The target is a bacterial Ferritin/DPS domain-containing protein.

Target sequence: MTITNAFNHYLANLAVMNFKLHNLHWNVEGLQFASVHSFTEDAYNTLFKYFDDVAEIQKMYDTIPDSTLADYLKNATIKEEPAKKFTPNEVFEILKADYTALREEAADLRKACNEKDWFSSATLLEDQIAYYNKQLWFIKAILG

Starting minibinder sequence: GLSLEEQLEMLRKLAEKMLAAAKHVFFGDDDSEDSEELEALFNALIAAGGGADTRQEKQFIMLLFQQAVARKMEEVEKEIKEQQ

All structures and binding outcomes here are model predictions, and experiments might show something different.

We begin with F27N, a replacement in the binder's first helix. Each step modifies the template, meaning the best design so far, which for now is the starting sequence. The ring of F27 rests against the target's A34, H37 and S38. With F27N, predicted binding comes out much weaker than for the template. The variant has no reliable bound pose, so there are no new contacts to read. Asparagine is small and polar, and probably cannot cover the stretch of target helix that the ring spans. The template keeps F27.

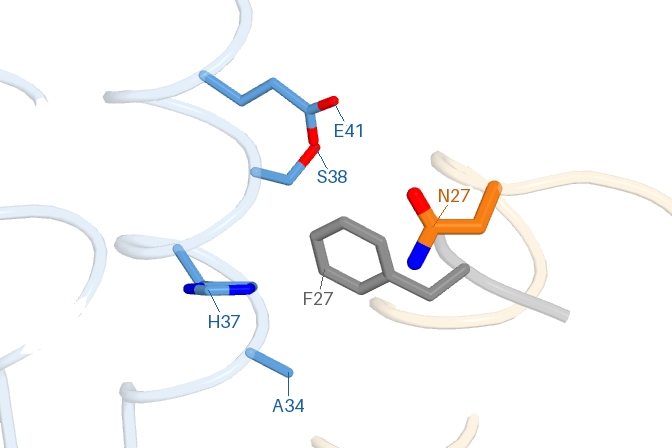
F27N beside target residues A34, H37, S38 and E41, with the old side chain in gray, the new one in orange and the target's residues in blue. The close-ups each come from a single predicted structure, whose polar contacts are dashed; the description keeps to bonds found in a majority of the models.

F60N makes the same exchange in the binder's third helix, where F60 sits against the target's F138, A141 and I142. On the prediction, I'd call F60N a heavy loss for binding. The binder can no longer be placed with confidence. Those target residues form a nonpolar patch, and an amide would likely bury less of it while giving up favorable contact with water. F60 stays.

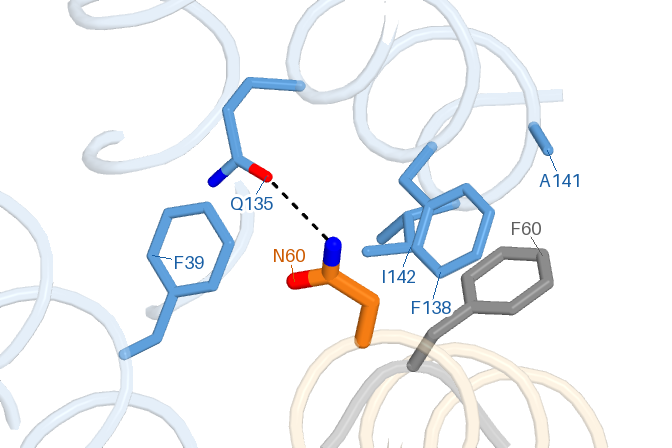
F60N with target residues F39, Q135, F138, A141 and I142.

M73G removes a side chain farther along the third helix, where methionine leans on L31 in a target loop. Judged against the template, the computed effect on binding is a large reduction. No trustworthy pose emerges, and M73 is retained. Glycine cannot cover that leucine as methionine does, and its flexible backbone also tends to destabilize helices. This step cannot separate the two explanations.

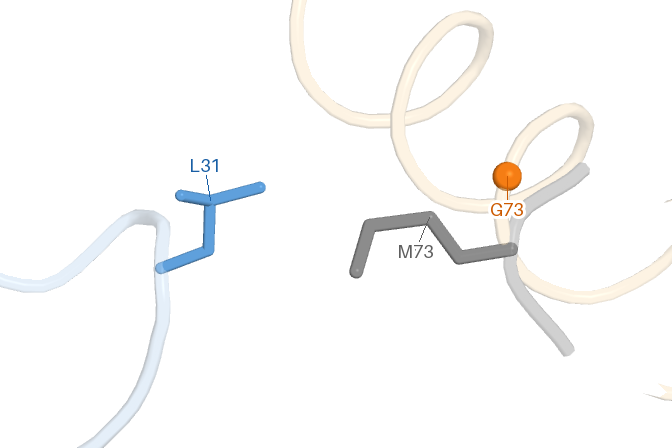
M73G next to the target's L31.

E39P falls in the binder's second helix, at a glutamate that makes no consistent contact with the target. Modelled engagement of the target is sharply reduced relative to the template. There is no dependable pose, and direct contacts do not explain the result. Proline lacks the backbone NH needed for helical hydrogen bonding, so it may distort the fold that supports the binding surface. The replacement is dropped.

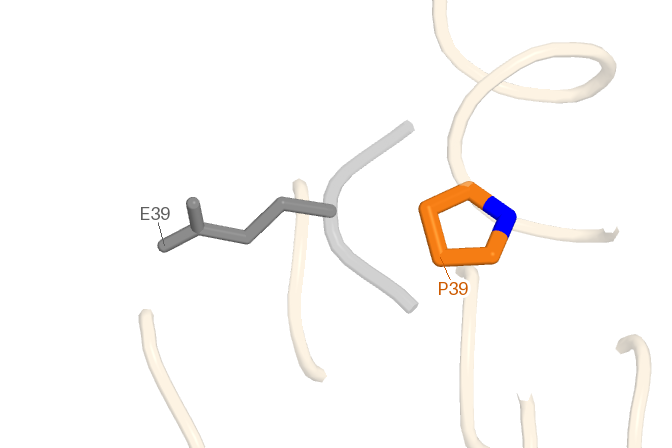
E39P, with the variant laid onto the earlier design's pose and no target residue near enough to draw.

F27H returns to the binder ring that lies across the target's A34, H37 and S38, this time substituting another aromatic residue. In the prediction, engagement of the target wanes greatly. The variant's position on the target is again uncertain. Histidine, like asparagine, is smaller and more polar than phenylalanine, which suggests that this site needs a broad hydrophobic face. F27 remains.

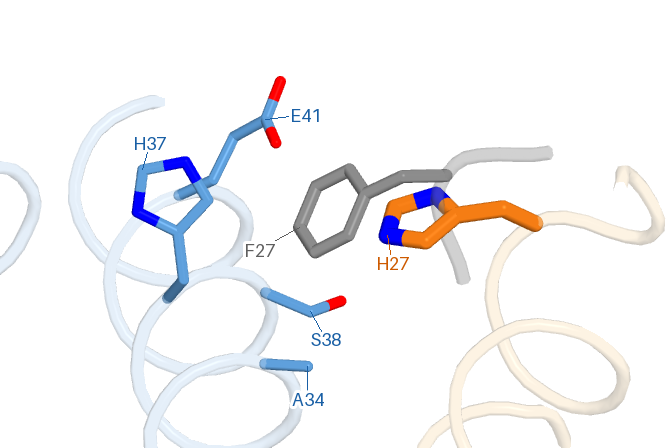
F27H with target residues A34, H37, S38 and E41.

F60P puts proline in place of the binder phenylalanine that covers the target's F138, A141 and I142. Relative to the template, F60P is expected to bind far worse. No convincing complex is found, and the template is unchanged. Loss of the large nonpolar ring could account for both this result and F60N, with proline perhaps bending the third helix as well.

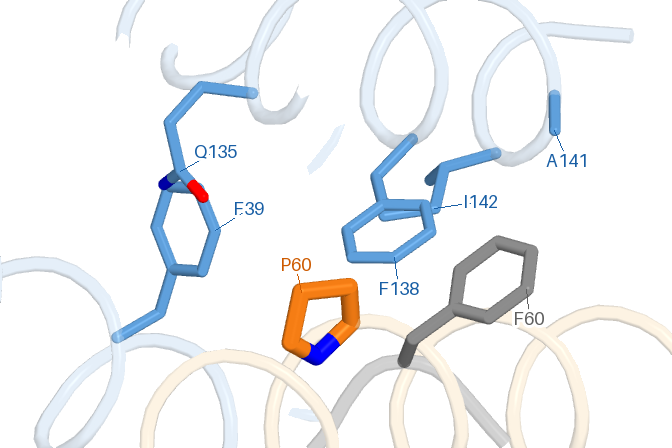
F60P among target residues F39, Q135, F138, A141 and I142.

L19N changes a leucine in the binder's first helix that touches the target's L31. With L19N, predicted binding comes out much stronger than for the template. N19 still touches L31 and adds a hydrogen bond to the target backbone at A34. Elsewhere, the binder's K23 and Q59 stop packing against the target's A34 and S38, respectively. Asparagine resembles leucine in shape, so it plausibly fits the same space while adding a directional bond that helps fix the binder's position. This variant becomes the template.

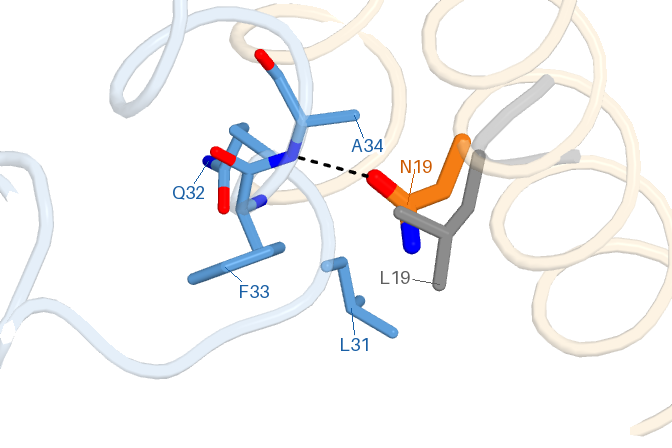
L19N beside target residues L31, Q32, F33 and A34.

L63V shortens a third-helix side chain that nestles among the target's S35, F92 and I142. I'd call L63V a predicted loss for binding. V63 still reaches F92 and I142 but misses S35. The binder's Q59 gains packing against the target's S38 and F39, while binder residues Q56, L64 and Q67 lose their respective contacts with F138, A141 and Q32. Valine's shorter, beta-branched shape probably seats the helix a little differently, so L63 is kept.

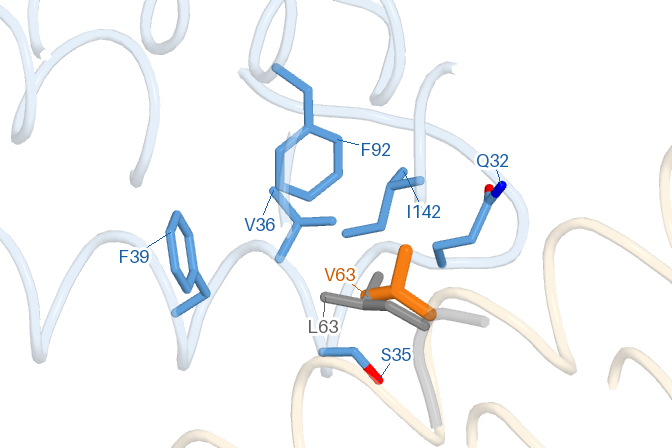
L63V with target residues Q32, S35, V36, F39, F92 and I142.

Q66K alters a third-helix glutamine that lies against the target's Q32 and hydrogen bonds to its S35. Against the template, the computed effect on binding is a steep reduction. The variant yields no reliable pose. Lysine is longer and positively charged, and its side chain cannot accept a hydrogen bond, any of which might spoil the fit beside S35. Q66 stays in place.

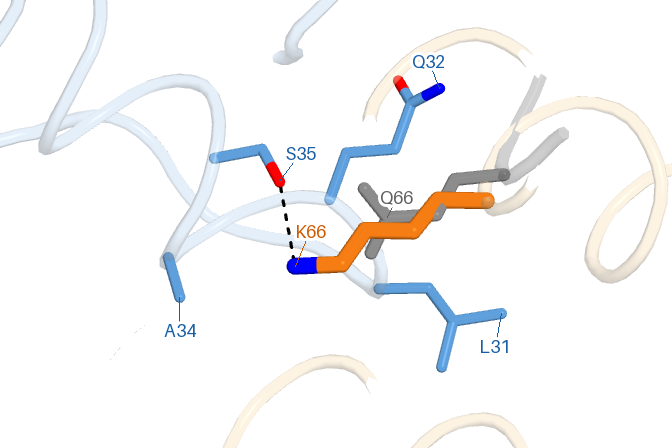
Q66K near target residues L31, Q32, A34 and S35.

Q56N trims one methylene from a glutamine early in the third helix, where it rests on the target's K134 and F138. Modelled engagement of the target is improved relative to the template. N56 keeps the F138 contact and trades packing on K134 for a hydrogen bond to the target's Q135. The binder's E57 now forms a salt bridge with K134, and its Q59 packs against the target's S38 and F39. Binder R55 loses packing against target D42, though their salt bridge survives. The shorter amide seems to have the reach that Q135 requires. The template now carries L19N+Q56N.

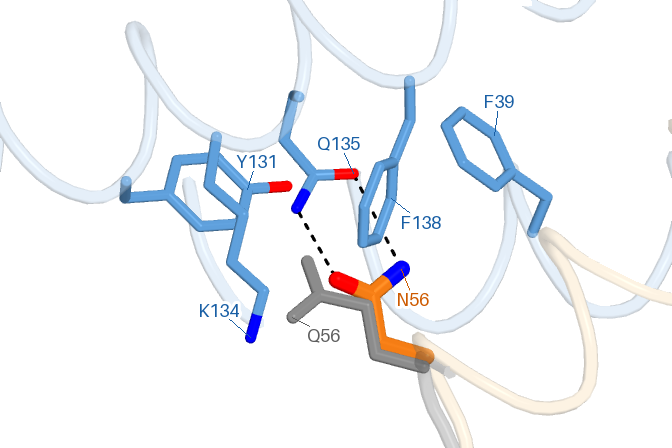
Q56N with target residues F39, Y131, K134, Q135 and F138.

N19L restores the original leucine while keeping N56. In the current template, the binder's N19 touches the target's L31 and hydrogen bonds to the backbone of both F33 and A34. Predicted engagement of the target falls away sharply. The binder has no confident placement, so N19 is kept. Leucine's side chain cannot make those backbone bonds, which supports the idea that they anchor the first helix. N56 apparently cannot make up for their absence.

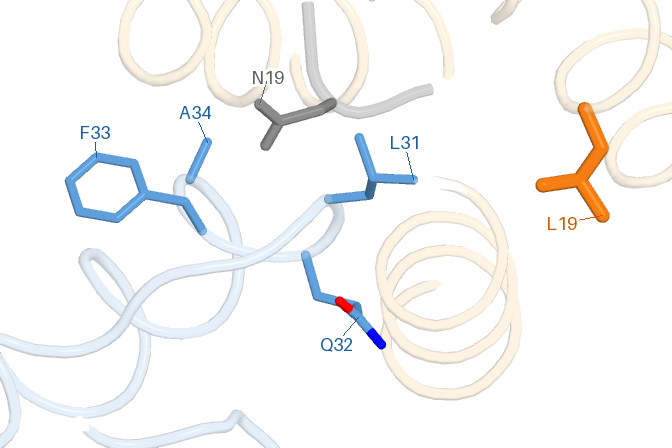
N19L, laid onto the earlier design's pose, with target residues L31, Q32, F33 and A34.

N56F places an aromatic ring where the binder's asparagine bonds to the target's Q135 and touches F138. Relative to the template, N56F is expected to bind much worse. F56 packs against the target's K134 and F138, but the Q135 bond is gone, as are binder E57's salt bridge and binder Q59's packing on S38. The binder's R71 gains hydrogen bonds to the target backbone at I142 and L143, and its R55 packs against D42. These additions seemingly cannot repay the lost polar pairings, and N56 stays.

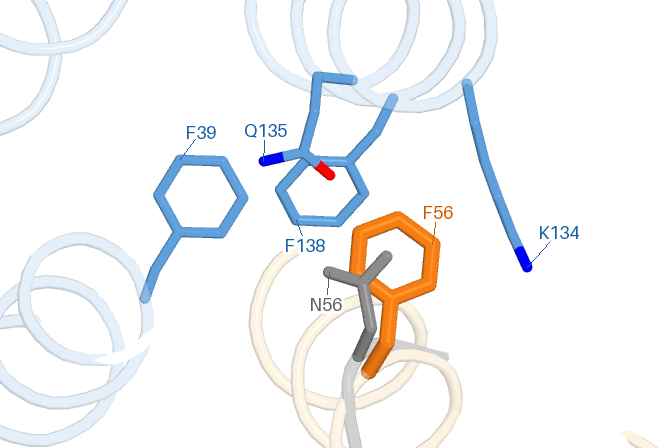
N56F beside target residues F39, K134, Q135 and F138.

F26V shrinks a first-helix residue whose ring covers the target's S35 and S38. With F26V, computed binding comes out far weaker than for the template. V26 touches the target's A34 and S38, and its neighbors rearrange. Binder F27 gains target F33 but loses S38, binder K23 picks up A34, and binder N19 loses its bond to the A34 backbone. The ring may therefore both cover the target and hold the first helix where N19 can bond. F26 is retained.

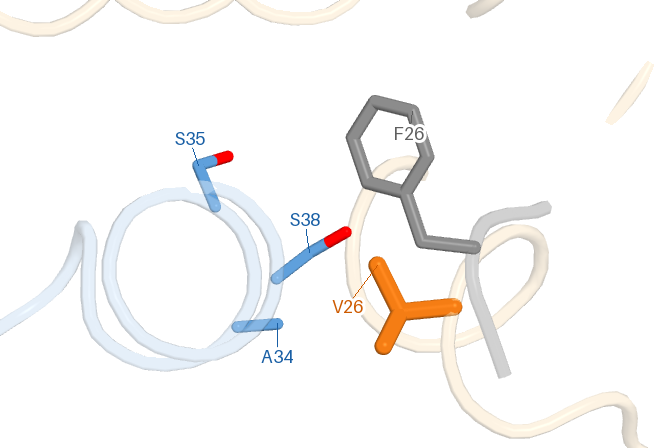
F26V with target residues A34, S35 and S38.

N56I gives the binder a branched hydrocarbon in place of the amide that contacts the target's Q135 and F138. Going by the prediction, I'd call N56I a major loss for binding. I56 holds on to F138 alone. The binder's E57 loses its salt bridge, and its Q59 no longer packs against target F39. New links appear, from binder R55 to target E41 and from binder Q67 and R71 to the I142 backbone, but the missing Q135 bond is again a likely cause. The template stands.

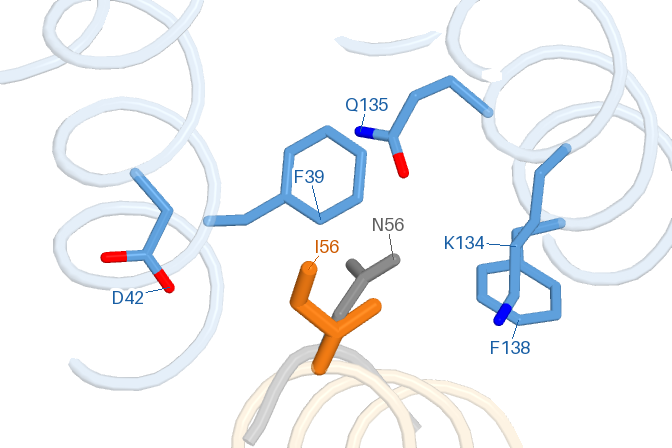
N56I among target residues F39, D42, K134, Q135 and F138.

N19V puts a small nonpolar residue where the binder's asparagine meets the target's L31 and the backbone of F33 and A34. The modelled effect on binding, judged against the template, is a large reduction. No credible pose results. Valine and leucine differ in size and branching yet fare alike, which points to their shared lack of side-chain hydrogen bonding. N19 carries on.

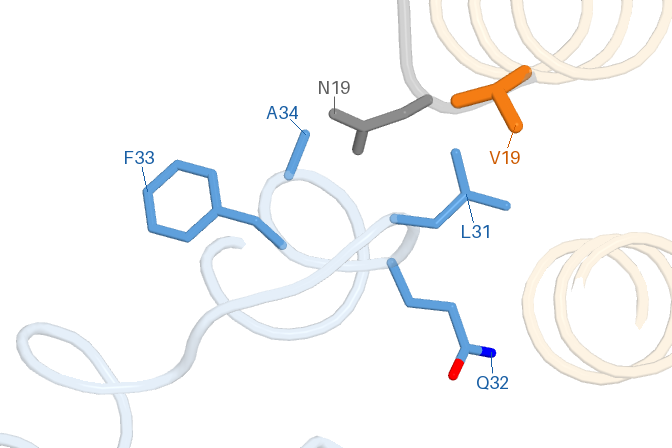
N19V next to target residues L31, Q32, F33 and A34.

N56L exchanges the binder asparagine at the target's Q135 and F138 for a nonpolar residue of similar shape. Predicted engagement of the target is greatly reduced relative to the template. L56 touches F138 without bonding to Q135. Binder Q59 loses target F39, while binder R71 gains backbone bonds to I142 and L143. The E57 salt bridge survives here, so its loss cannot explain every nonpolar replacement at this position. The loss they all share is the Q135 bond, making it the likelier explanation. N56 is kept.

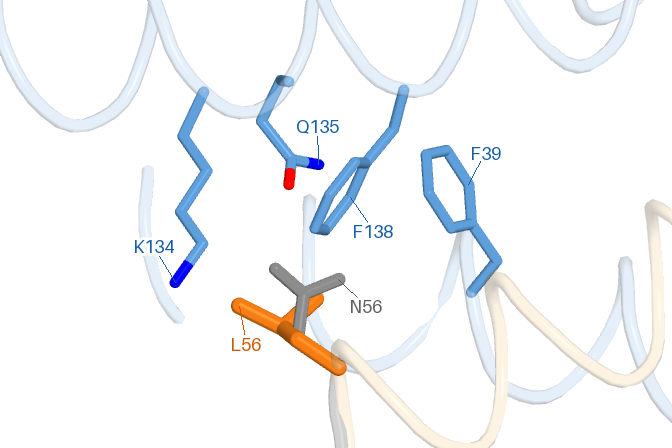
N56L with target residues F39, K134, Q135 and F138.

Q66E turns an amide into a carboxylate where the binder touches the target's Q32 and hydrogen bonds to S35. Computed engagement of the target persists essentially unchanged. E66 keeps both contacts, while binder Q67 gains a bond to the target's I142 backbone and binder F26 loses touch with S35. Glutamate shares glutamine's shape and its ability to accept a hydrogen bond, which may be why it is tolerated where lysine is not. With no clear gain, the template keeps Q66.

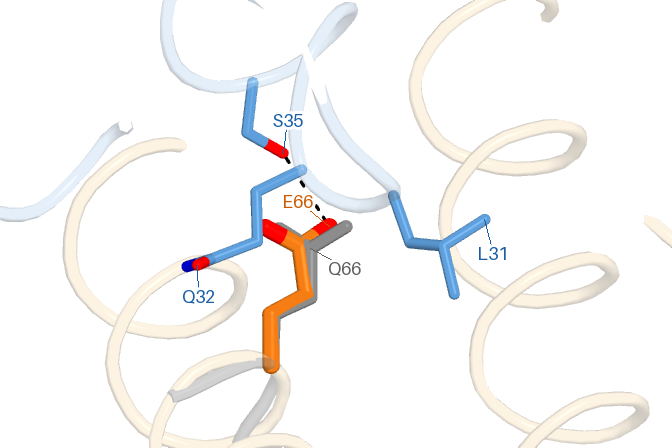
Q66E beside target residues L31, Q32 and S35.

The best design overall is L19N+Q56N. It has a confidently modelled interface and is predicted to bind far better than the starting design.

Final sequence: GLSLEEQLEMLRKLAEKMNAAAKHVFFGDDDSEDSEELEALFNALIAAGGGADTRNEKQFIMLLFQQAVARKMEEVEKEIKEQQ

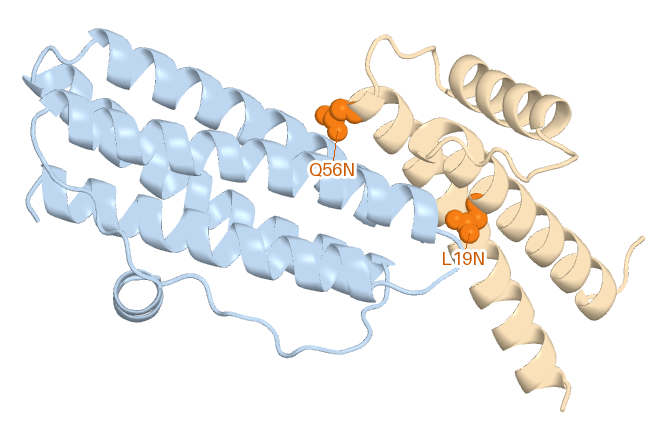
The whole final complex, with the target in pale blue, the binder in pale orange and the side chains that differ from the start as orange spheres.

For this target, the predictions favor substantial hydrophobic side chains flanked by well-placed polar ones. On the binder's first helix, phenylalanines at 26 and 27 cover the target's A34, S35, H37 and S38. On the third, F60 and L63 lie on the nonpolar surface formed by the target's F92, F138, A141 and I142, while M73 covers L31. The binder's A15, R55, E57, Q59, L64 and Q67 also make modelled contacts, but they are never replaced, so their preferences remain untested.

Among the polar positions, the predictions favor asparagine at binder position 19, bonding to the target backbone at F33 and A34, and asparagine at 56, bonding to the target's Q135. Position 66 takes either glutamine or glutamate opposite the target's S35. The predictions argue against smaller or more polar substitutes for the hydrophobic anchors, nonpolar residues at 19 or 56, lysine at 66, and proline or glycine at the helical positions tried, even where the residue has no steady contact with the target.